The target is the flagellar protein FlgN from Oscillospiraceae, and the binder is a nanobody.

Target sequence: MLTPEHFSRAMATEKAMYRALTDLEELTGELAQAANRNDRVSLRMYLSLRQEPLEQLAQHKAALDRQCASLPEPDGRMLRELLNQPSPPACPGSEELVRQVARTRALWERVVRADRQISLKLTGSSSFYNKEKPAL

Starting nanobody, with residues simply counted from the first, as they are on the target: QVQLAETGGGLVQPGGARTLSCAASESILLGPIMGWYRQAPGKPRELVAEITSGGRTNYGDSLKGRFTISRDNAANTVNLQMNNLAPEDTALYYCNARINLPYTEGDYWGQGTQVTVSS

A model of the two together, with the target as the first chain:
């Protein structure tokens, strides 16, 4: 059975992920501006600076995975659903955690979209997602 | 969907050097661990080298500092410099990318490139 302590621990980690994502979003915005002006020195700098929040995200994701794995199967499965499902099941006491997860997911999706746009600029048309397979 | 393409394999003389390269089909700038594994006939697949998006590296125990992994996040590539090659380095070398980030998980493998060390 999931307890308030389980939710509080997951919430602390989720908030830390949100903070790291905020840092990553800011740096990704700077990276995008550097790409737009073809500033190679700034591009390398912002790619390097993004590495710390990326490592923090990986560490926090691993901590949430460990928490889920440390629980009996029904509780671990429920916590995974609360953390990962866009429309999670109802679970009494989880409402604040679910709201934070939704905020984190939305921010992550913004960062992924921005990153993909930057990648397209840096690699040119060679990574064009909508191209048909070439006729041979 | 990430596709990995290895290049740089082939025949090399003992004591020689070779650089393997792996290109990803789309951007994975956001946090994958990329690396090289190898499999010799009759042996299990083993780690050669891996590198985080931040540049932290990990090498297989048997390599004794002869191999160097590097990555170019802007070009979306990872390279393996192999020096002082010996017949025991003969194997199929695989590129790997692993992603374990919020809402994004993946474990991707290339088809492999053969390195053959013979006198």
């Amino acid at each position: 059975m999931l307890t308030p302590e389980h939710f509080s621990r997951a919430m602390a980690t989720e908030k830390a992920m949100y903070r790291a994502l905020t840092d990553l979003e800011e740096l990704t915005g700077e990276l995008a501006q550097a790409a737009n002006r073809n500033d190679r020195v700034s591009l390398r700098m912002y790619l390097s600076l993004r590495q710390e929040p990326l490592e923090q995200l990986a560490q926090h994701k691993a901590a949430l995975d460990r928490q889920c794995a440390s629980l009996p199967e029904p509780d671990g499965r429920m916590l995974r659903e609360l953390l990962n499902q866009p429309s999670p099941p109802a679970c009494p006491g989880s409402e604040e955690l679910v709201r934070q997860v939704a905020r984190t997911r939305a921010l992550w999706e913004r960062v992924v979209r921005a990153d993909r746009q930057i990648s397209l600029k840096l690699t040119g048309s060679s990574s064009f997602y909508n191209k048909e397979k070439p006729a041979l | 969907q990430v596709q990995l393409a290895e290049t740089g394999g082939g025949l090399v003389q003992p004591g020689g050097a070779r650089t393997l390269s792996c290109a990803a089909s789309e951007s994975i700038l956001l946090g994958p661990i990329m690396g090289w594994y190898r499999q010799a006939p009759g042996k299990p697949r083993e780690l050669v080298a891996e590198i985080t998006s931040g540049g932290r590296t990990n090498y297989g125990d048997s390599l004794k500092g002869r191999f160097t992994i590097s990555r170019d996040n802007a070009a979306n590539t990872v390279n393996l410099q192999m020096n002082n090659l010996a017949p025991e380095d003969t194997a199929l070398y695989y590129c790997n990318a692993r992603i374990n980030l919020p809402y994004t998980e993946g474990d991707y493998w290339g088809q492999g490139t053969q390195v053959t060390v013979s006198s």

Every structure and every outcome below is computed, not measured, and any of them could be wrong.

Q: Tyr103 and Thr104 sit side by side in the nanobody's third binding loop, CDR3. Tyr103 hydrogen-bonds to the target's Glu14 and packs against its Thr104, Arg105 and Trp108; the binder's Thr104 hydrogen-bonds to Trp108. Does a mutant with phenylalanine in place of both raise, lower or preserve predicted binding?

A: It preserves it, according to the model, so the starting design remains the current lead. Phe103 gives up the bond to Glu14 but keeps its other contacts and adds Val101. Phe104 now packs on Trp108. Oily contact probably makes up for the lost hydrogen bonds.

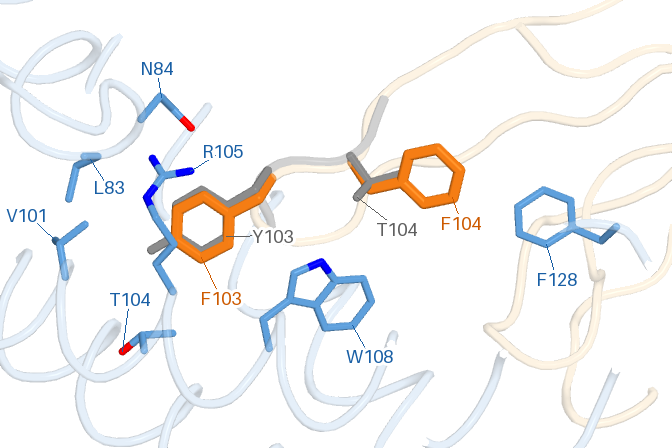
Phenylalanine in place of Tyr103 and Thr104 (new side chains orange, old ones gray), with target residues including Val101, Arg105 and Trp108 in blue. Dashes in these pictures mark polar contacts in a single prediction; the text counts only contacts that most of the models share.

Q: Ser53, in the second loop (CDR2), hydrogen-bonds to the target's Gln51, while Thr104 in CDR3 bonds to Trp108. Will asparagine in place of Ser53, together with isoleucine in place of Thr104, let the binder engage the target more strongly?

A: No, about as strongly, by prediction, and the current lead stays. Asn53 only grazes Gln51 and Leu54, whereas Ile104 packs on Trp108. Elsewhere, the binder's Asn76 picks up a hydrogen bond to Ser119. The likely reading is a trade: one polar contact fades while others appear.

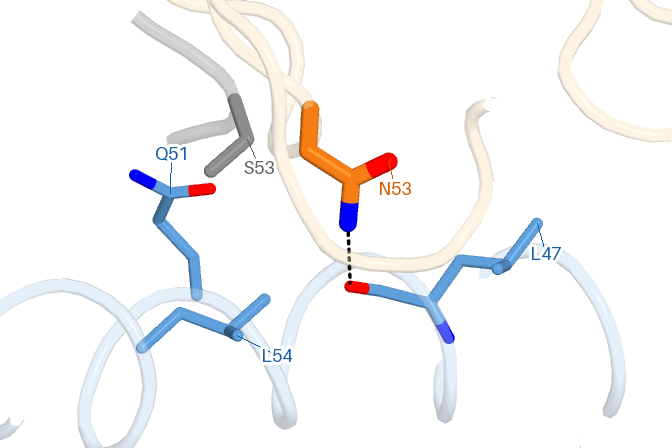
Asparagine in place of Ser53, near the target's Leu47, Gln51 and Leu54.

Q: Take the same Ser53, bonded to Gln51, and the same Tyr103, which touches Glu14, Thr104, Arg105 and Trp108. How would you rate tyrosine in place of Ser53 plus glutamine in place of Tyr103: positive, negative or null for predicted affinity?

A: Negative, most likely. The mutant is predicted to be worse than the current lead, which is kept, and the model can't settle on how it would sit against the target. Glutamine has no aromatic ring to lay against Trp108, which may be part of the problem, but the two mutations came together and either could be to blame.

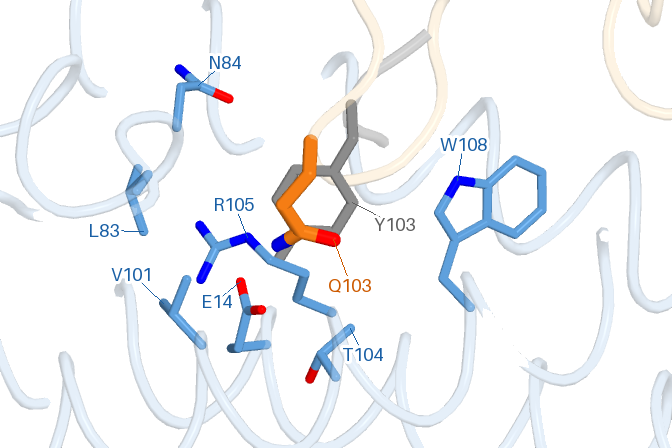
Glutamine in place of Tyr103, among the target's Glu14, Val101, Arg105 and Trp108.

Q: In the first loop, CDR1, Leu30 packs among the target's Leu24, Trp108, Val111, Val112 and Asp115. Leu101 in CDR3 packs on Ala58 and Trp108, and Ser53 holds its bond to Gln51. Does a mutant with tryptophan in place of Leu30, glycine in place of Ser53 and asparagine in place of Leu101 raise, lower or preserve predicted binding?

A: It lowers it, in the model's estimate, and no reliable placement of the mutant emerges. The current lead is unchanged. Asparagine is polar where leucine was oily, a plausible cost beside Ala58 and Trp108. With three mutations at once, though, the blame can't be divided.

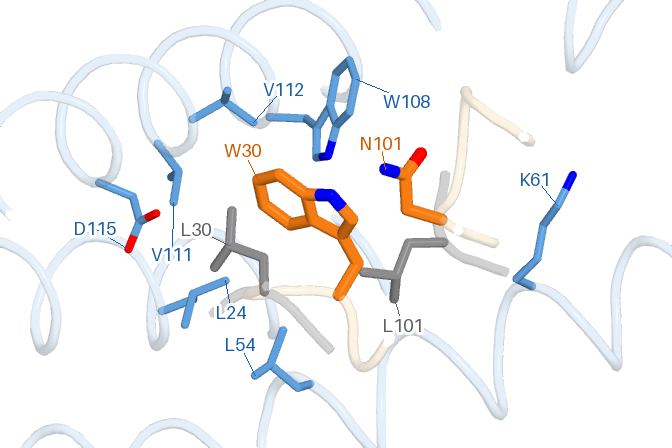
Tryptophan in place of Leu30 and asparagine in place of Leu101, with target residues including Trp108, Val112 and Asp115.

Q: Gly54 in CDR2 hydrogen-bonds to Gln51 through its backbone. In CDR3, Pro102 packs on Met17 and Leu57 and makes a backbone hydrogen bond to Trp108, while Glu105 forms a salt bridge with Lys61 but lies close to Asp65, which is also negative. Will asparagine in place of Gly54, valine in place of Pro102 and threonine in place of Glu105 let the binder engage the target more strongly?

A: No, about as strongly, as far as the prediction goes, so the lead doesn't change. Asn54 keeps the backbone bond, packs on Gln51 and adds a hydrogen bond to Glu55. Val102 packs on Met17, Leu57 and Trp108 but loses its backbone bond. Thr105 has no lasting contact. Losing the glutamate gives up an attraction to Lys61 but also a repulsion from Asp65, which may be why its absence is tolerated here.

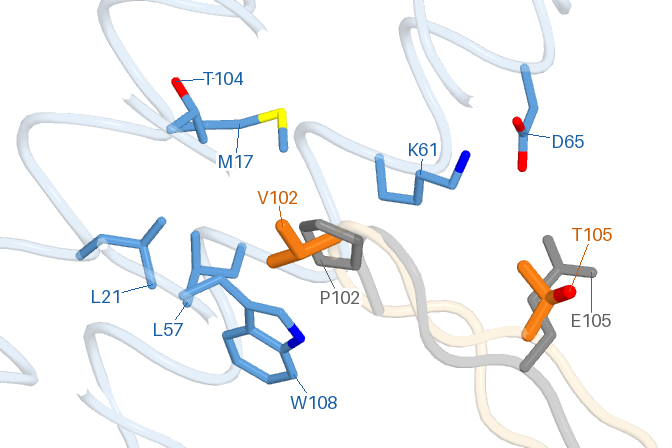
Valine in place of Pro102 and threonine in place of Glu105, near the target's Met17, Leu57, Lys61 and Asp65.

Q: Leu29 in CDR1 packs on Asp115 and Ser119, and Tyr103 has its bond to Glu14 and its packing on Thr104, Arg105 and Trp108. How would you rate valine in place of Leu29 with phenylalanine in place of Tyr103: positive, negative or null for predicted affinity?

A: Positive, most likely. This mutant is predicted to be better and becomes the current lead, so Val29 and Phe103 are carried forward. Phe103 again swaps Glu14 for packing on Val101. Val29 touches nothing steadily, and neighboring Leu30 loses Val112. The gain may come from the oilier residue at 103, but the contacts don't prove it, and the pair was tested together.

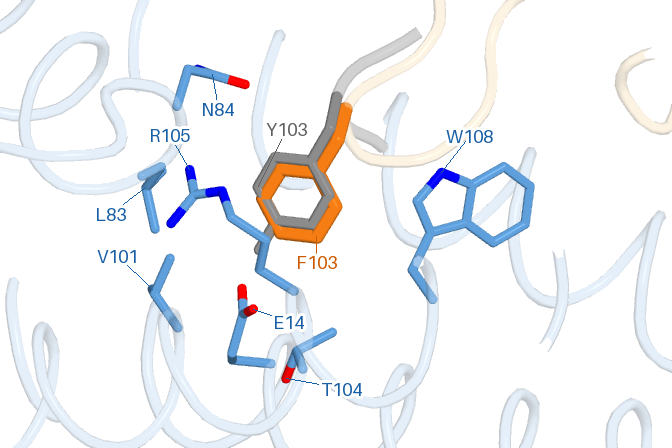
Phenylalanine in place of Tyr103, with the target's Glu14, Val101, Arg105 and Trp108.

Q: Arg56 in CDR2 forms a salt bridge with the target's Glu55, and Phe103 now packs on Val101, Thr104, Arg105 and Trp108. Does a mutant with phenylalanine in place of Arg56 and isoleucine in place of Phe103 raise, lower or preserve predicted binding?

A: It lowers it, and by a wide margin in the predictions. The lead is kept, and the model finds no pose it trusts. Isoleucine is oily but has no ring, which may matter beside Trp108. The change at 56 also removes a positive charge facing Glu55, so the cause remains shared.

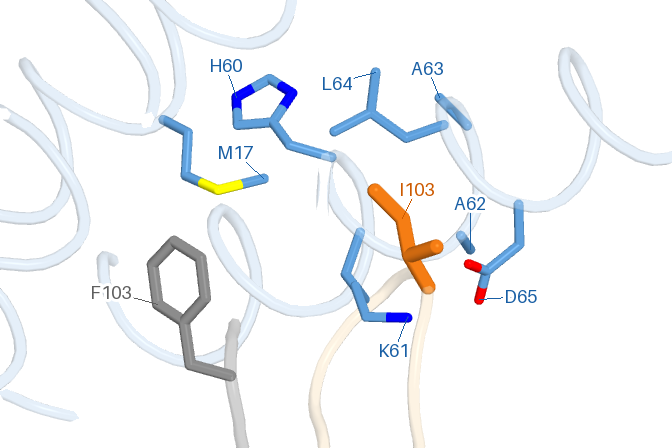
Isoleucine in place of Phe103, with the mutant laid onto the earlier pose, near the target's Met17, Lys61 and Asp65.

Q: Glu26 in CDR1 makes only slight contact with Arg116. Ser53 bonds to Gln51, and Leu101 packs on Trp108. Will aspartate in place of both Glu26 and Ser53, plus isoleucine in place of Leu101, let the binder engage the target more strongly?

A: No, far less strongly, the model predicts, and the current lead stands. The mutant's position on the target is left unresolved. Aspartate for glutamate and isoleucine for leucine are both modest swaps, so the contacts don't explain so large a drop.

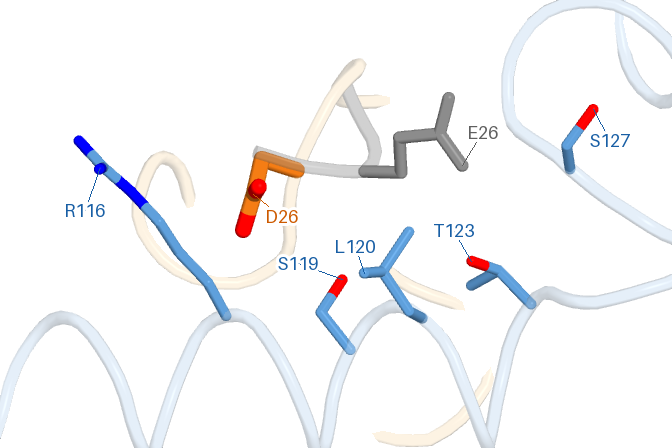
Aspartate in place of Glu26, with the mutant laid onto the earlier pose, near the target's Arg116, Ser119 and Thr123.

Q: Ser53 bonds to Gln51; Pro102 packs on Met17 and Leu57 and has its backbone bond to Trp108. How would you rate threonine in place of Ser53 with glycine in place of Pro102: positive, negative or null for predicted affinity?

A: Negative, most likely, and heavily so. The lead remains as it was, and the predicted complex is too uncertain to read. Glycine has no side chain to press on Met17 and Leu57, and it makes a loop more flexible, a likely handicap. Threonine at 53 can't be cleared, since it came along too.

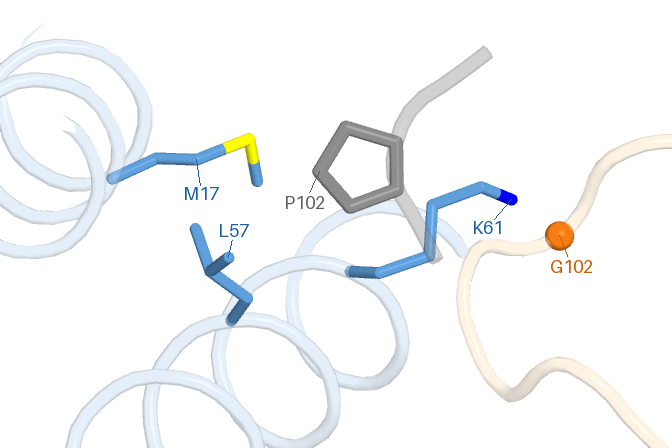
Glycine in place of Pro102, with the mutant laid onto the earlier pose, near the target's Met17, Leu57 and Lys61.

Q: Arg56 pairs with Glu55, while the binder's Thr104, in the current lead, only grazes Trp108. Does a mutant with tyrosine in place of Arg56 and phenylalanine in place of Thr104 raise, lower or preserve predicted binding?

A: It lowers it, the model suggests, so the lead is retained. Again there is no dependable pose. Phenylalanine at 104 did no predicted harm earlier beside Phe103, so suspicion leans toward tyrosine at 56. That is only a suspicion, as the two weren't separated here.

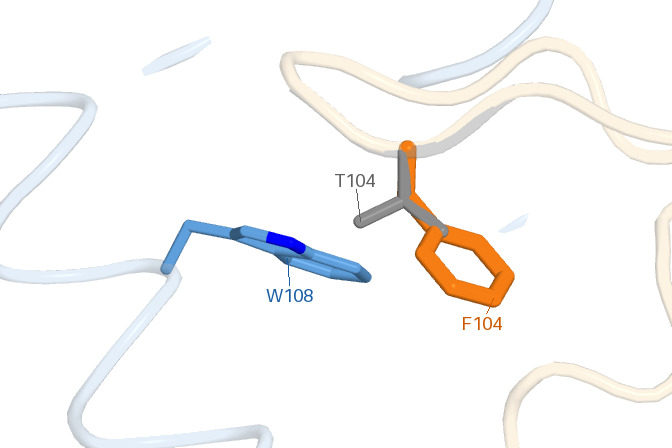
Phenylalanine in place of Thr104, facing the target's Trp108.

Q: Gly54 now has only a light touch on Gln51, and Phe103 packs on Val101, Thr104, Arg105 and Trp108. Will alanine in place of Gly54 and methionine in place of Phe103 let the binder engage the target more strongly?

A: No, far less strongly, by prediction, and the lead holds. The model can't place this mutant with any assurance. Methionine is oily and fairly long but, like isoleucine, lacks an aromatic ring, which may be what this spot misses. Alanine at 54 could also contribute.

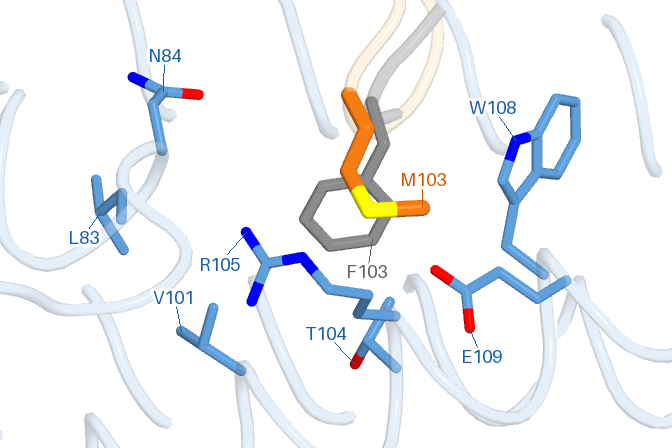
Methionine in place of Phe103, among the target's Val101, Thr104, Arg105 and Trp108.

Q: Leu30 packs on Leu54 and Asp115 in the current lead, and Pro102 keeps Met17, Leu57 and its backbone bond to Trp108. How would you rate arginine in place of Leu30 with leucine in place of Pro102: positive, negative or null for predicted affinity?

A: Negative, most likely, and again by a large predicted margin. The lead doesn't move, and no trustworthy arrangement is found. Arginine's charge is costly to bury near oily residues such as Leu54, which may outweigh any attraction to Asp115. Leucine at 102 is an equally possible culprit.

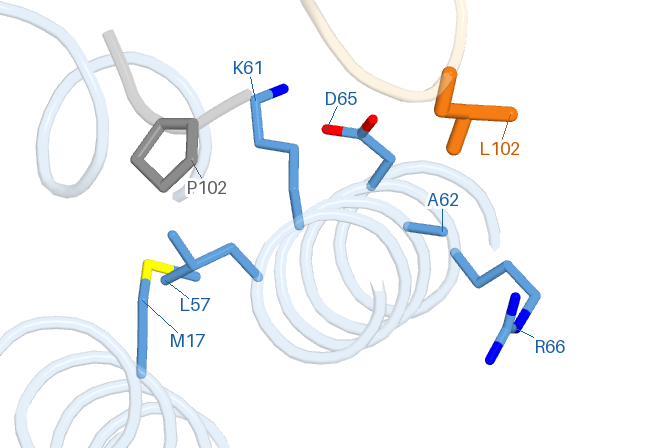
Leucine in place of Pro102, with the mutant laid onto the earlier pose, near the target's Met17, Leu57 and Lys61.

Q: Asn100 in CDR3 lightly touches Ala58, Lys61 and Asp65, and Glu105 has its salt bridge with Lys61 and its uneasy closeness to Asp65. Does a mutant with tryptophan in place of both raise, lower or preserve predicted binding?

A: It lowers it, steeply, in the model's view, and the current lead survives. How the mutant would dock is left open. Two bulky rings replacing smaller polar side chains may simply be too much for the space, though neither was tried alone.

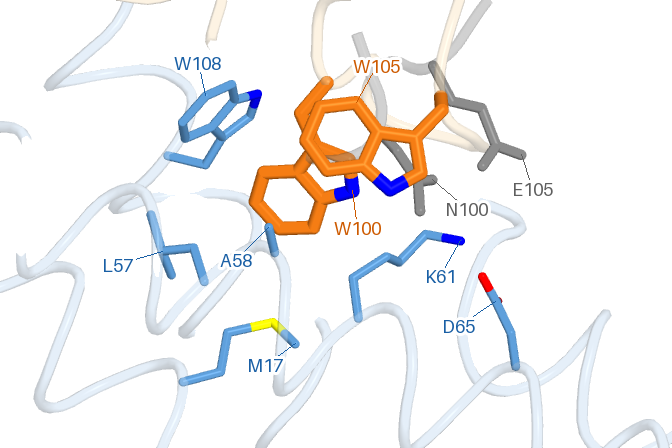
Tryptophan in place of Asn100 and Glu105, with the mutant laid onto the earlier pose, near the target's Ala58, Lys61, Asp65 and Trp108.

Q: In CDR1, neither Val29 nor Gly31 holds a steady contact with the target, while Glu105 in CDR3 still pairs with Lys61 near Asp65. Will leucine in place of both Val29 and Gly31, plus serine in place of Glu105, let the binder engage the target more strongly?

A: Yes, more strongly, the model predicts. Leu29, Leu31 and Ser105 are carried forward in a new current lead. Leu29, the starting residue restored, packs on Leu47 and Ser119 and makes a backbone hydrogen bond to Arg50. Leu31 has no steady contact, and Ser105 only brushes Lys61. Leu30 regains Val112, and Asn100 packs on Lys61. Leucine's greater reach than valine's may help, but the three mutations share the credit.

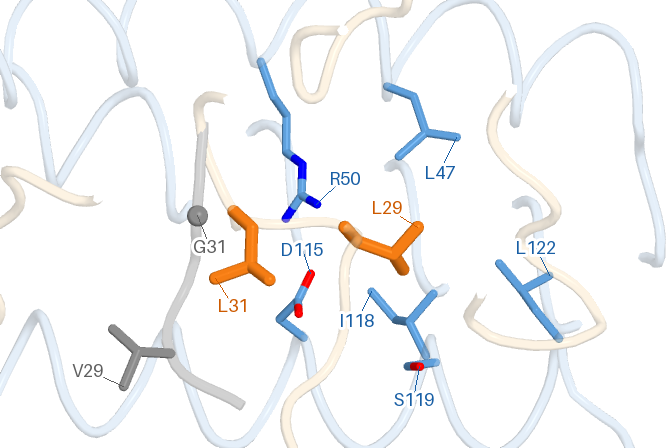
Leucine in place of Val29 and Gly31, with the old binder laid onto the new pose, near the target's Leu47, Arg50, Asp115 and Ser119.

Q: Pro32 in CDR1 has no steady contact, and Leu101 in CDR3 packs on Trp108. How would you rate tyrosine in place of Pro32 with phenylalanine in place of Leu101: positive, negative or null for predicted affinity?

A: Positive, most likely, and by a large predicted margin. Tyr32 and Phe101 join the current lead. Phe101 packs on Leu54, Leu57 and Trp108, while Tyr32 touches nothing steadily. The whole pose shifts: Ile28 gains a backbone hydrogen bond to Ser119, and Leu29 trades Leu47 for Val112 and Arg116. Glu26 loses a salt bridge with Arg116, and Ser27 a hydrogen bond to Asp115. Phenylalanine's larger oily surface probably helps, but Tyr32 may have a part in the shift.

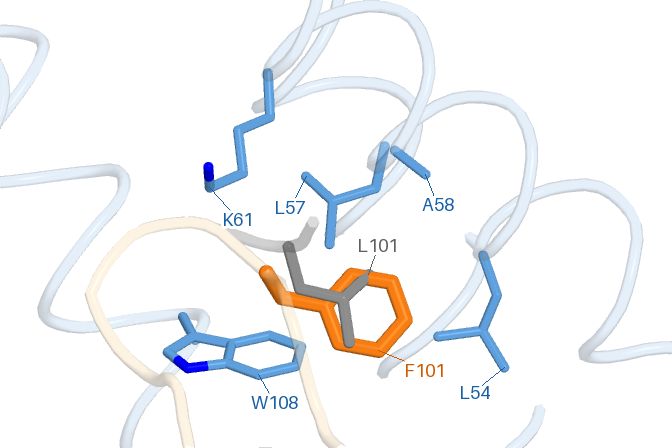
Phenylalanine in place of Leu101, against the target's Leu54, Leu57 and Trp108.

Q: In the shifted pose, Ile28 has its backbone bond to Ser119. Leu31 now packs on Leu54, Trp108, Val112 and Asp115, with a backbone bond to Asp115. Arg56 packs on Gln51 and pairs with Glu55. Does a mutant with leucine in place of Ile28, methionine in place of Leu31 and leucine in place of Arg56 raise, lower or preserve predicted binding?

A: It preserves it, as modelled, so the lead is unchanged. Leu28 keeps the backbone bond. Met31 loses its own but adds Val111 to its packing. Leu56 merely grazes Gln51, without the salt bridge. Asn100 gains packing on Lys61, while Asp72, Ala74 and Asn76, outside the loops, lose contacts with Ala135 and Thr123. Similar oily side chains at 28 and 31 probably explain much of the tolerance.

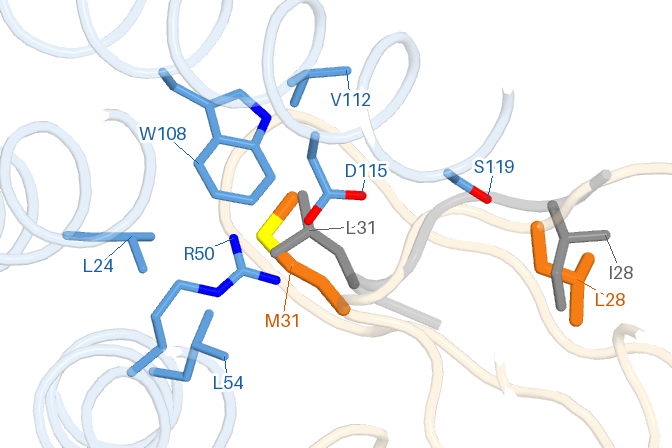
Methionine in place of Leu31 and leucine in place of Ile28, near the target's Leu54, Trp108, Val112, Asp115 and Ser119.

Q: Leu29 packs on Val112, Asp115 and Arg116, and Ile99 in CDR3 just grazes Trp108. Will lysine in place of Leu29 and valine in place of Ile99 let the binder engage the target more strongly?

A: No, far less strongly, by the model's reckoning, and the lead is kept. The binder settles in a different pose, where Lys29 has no steady contact and Val99 packs on Phe128. A positive charge suits neither oily Val112 nor positive Arg116, a likely reason, although Val99 changed as well.

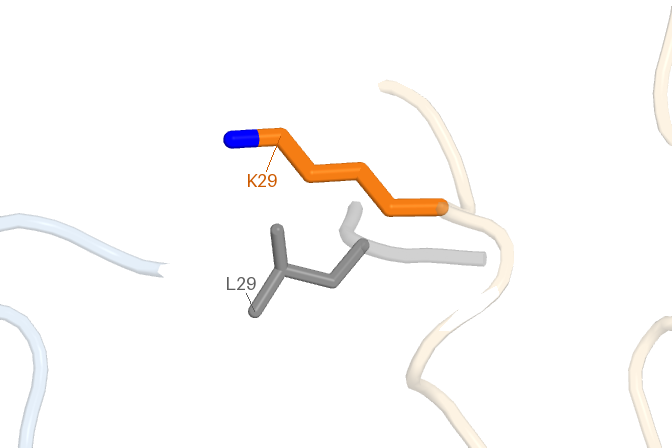
Lysine in place of Leu29, with the old binder laid onto the new pose; no target residue is close enough to be drawn.

The best design overall is therefore the mutant that brought in Tyr32 and Phe101, on top of Leu31, Phe103 and Ser105. It is predicted to be far better than the starting nanobody, with a confidently modelled interface.

Final sequence: QVQLAETGGGLVQPGGARTLSCAASESILLLYIMGWYRQAPGKPRELVAEITSGGRTNYGDSLKGRFTISRDNAANTVNLQMNNLAPEDTALYYCNARINFPFTSGDYWGQGTQVTVSS

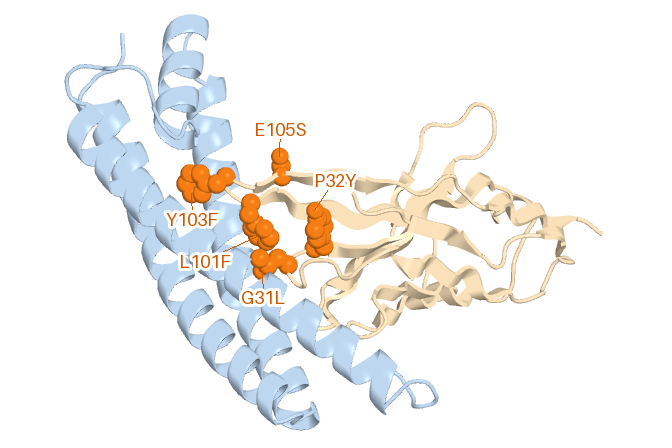
The whole final complex, with the target in pale blue, the binder in pale orange and the side chains that differ from the start as orange spheres.

What does this target want from a binder? The predictions favor an oily, partly aromatic surface built around Trp108. At 103, they favor an aromatic ring: tyrosine and phenylalanine do well, while every mutant with glutamine, isoleucine or methionine there falls. At 101, phenylalanine looks best, reaching Leu54 and Leu57 as well; asparagine and isoleucine appear only in losing mutants. Proline is the safest choice at 102, with valine tolerated once.

In CDR1, oily side chains at 29, 30 and 31 suit the patch around Val112 and Asp115. Charge at 29 or 30 is best avoided, as is tryptophan at 30, though all were tested in company. Around the edge, Arg56 offers a salt bridge to Glu55, yet leucine there was tolerated in the final pose; the aromatic swaps were not, in the earlier one. Glu105 seems dispensable, since threonine and serine both passed, but tryptophan at 100 and 105 together is one to avoid. Ser53 is best left alone: asparagine merely held even, and the other replacements all sat in losing mutants.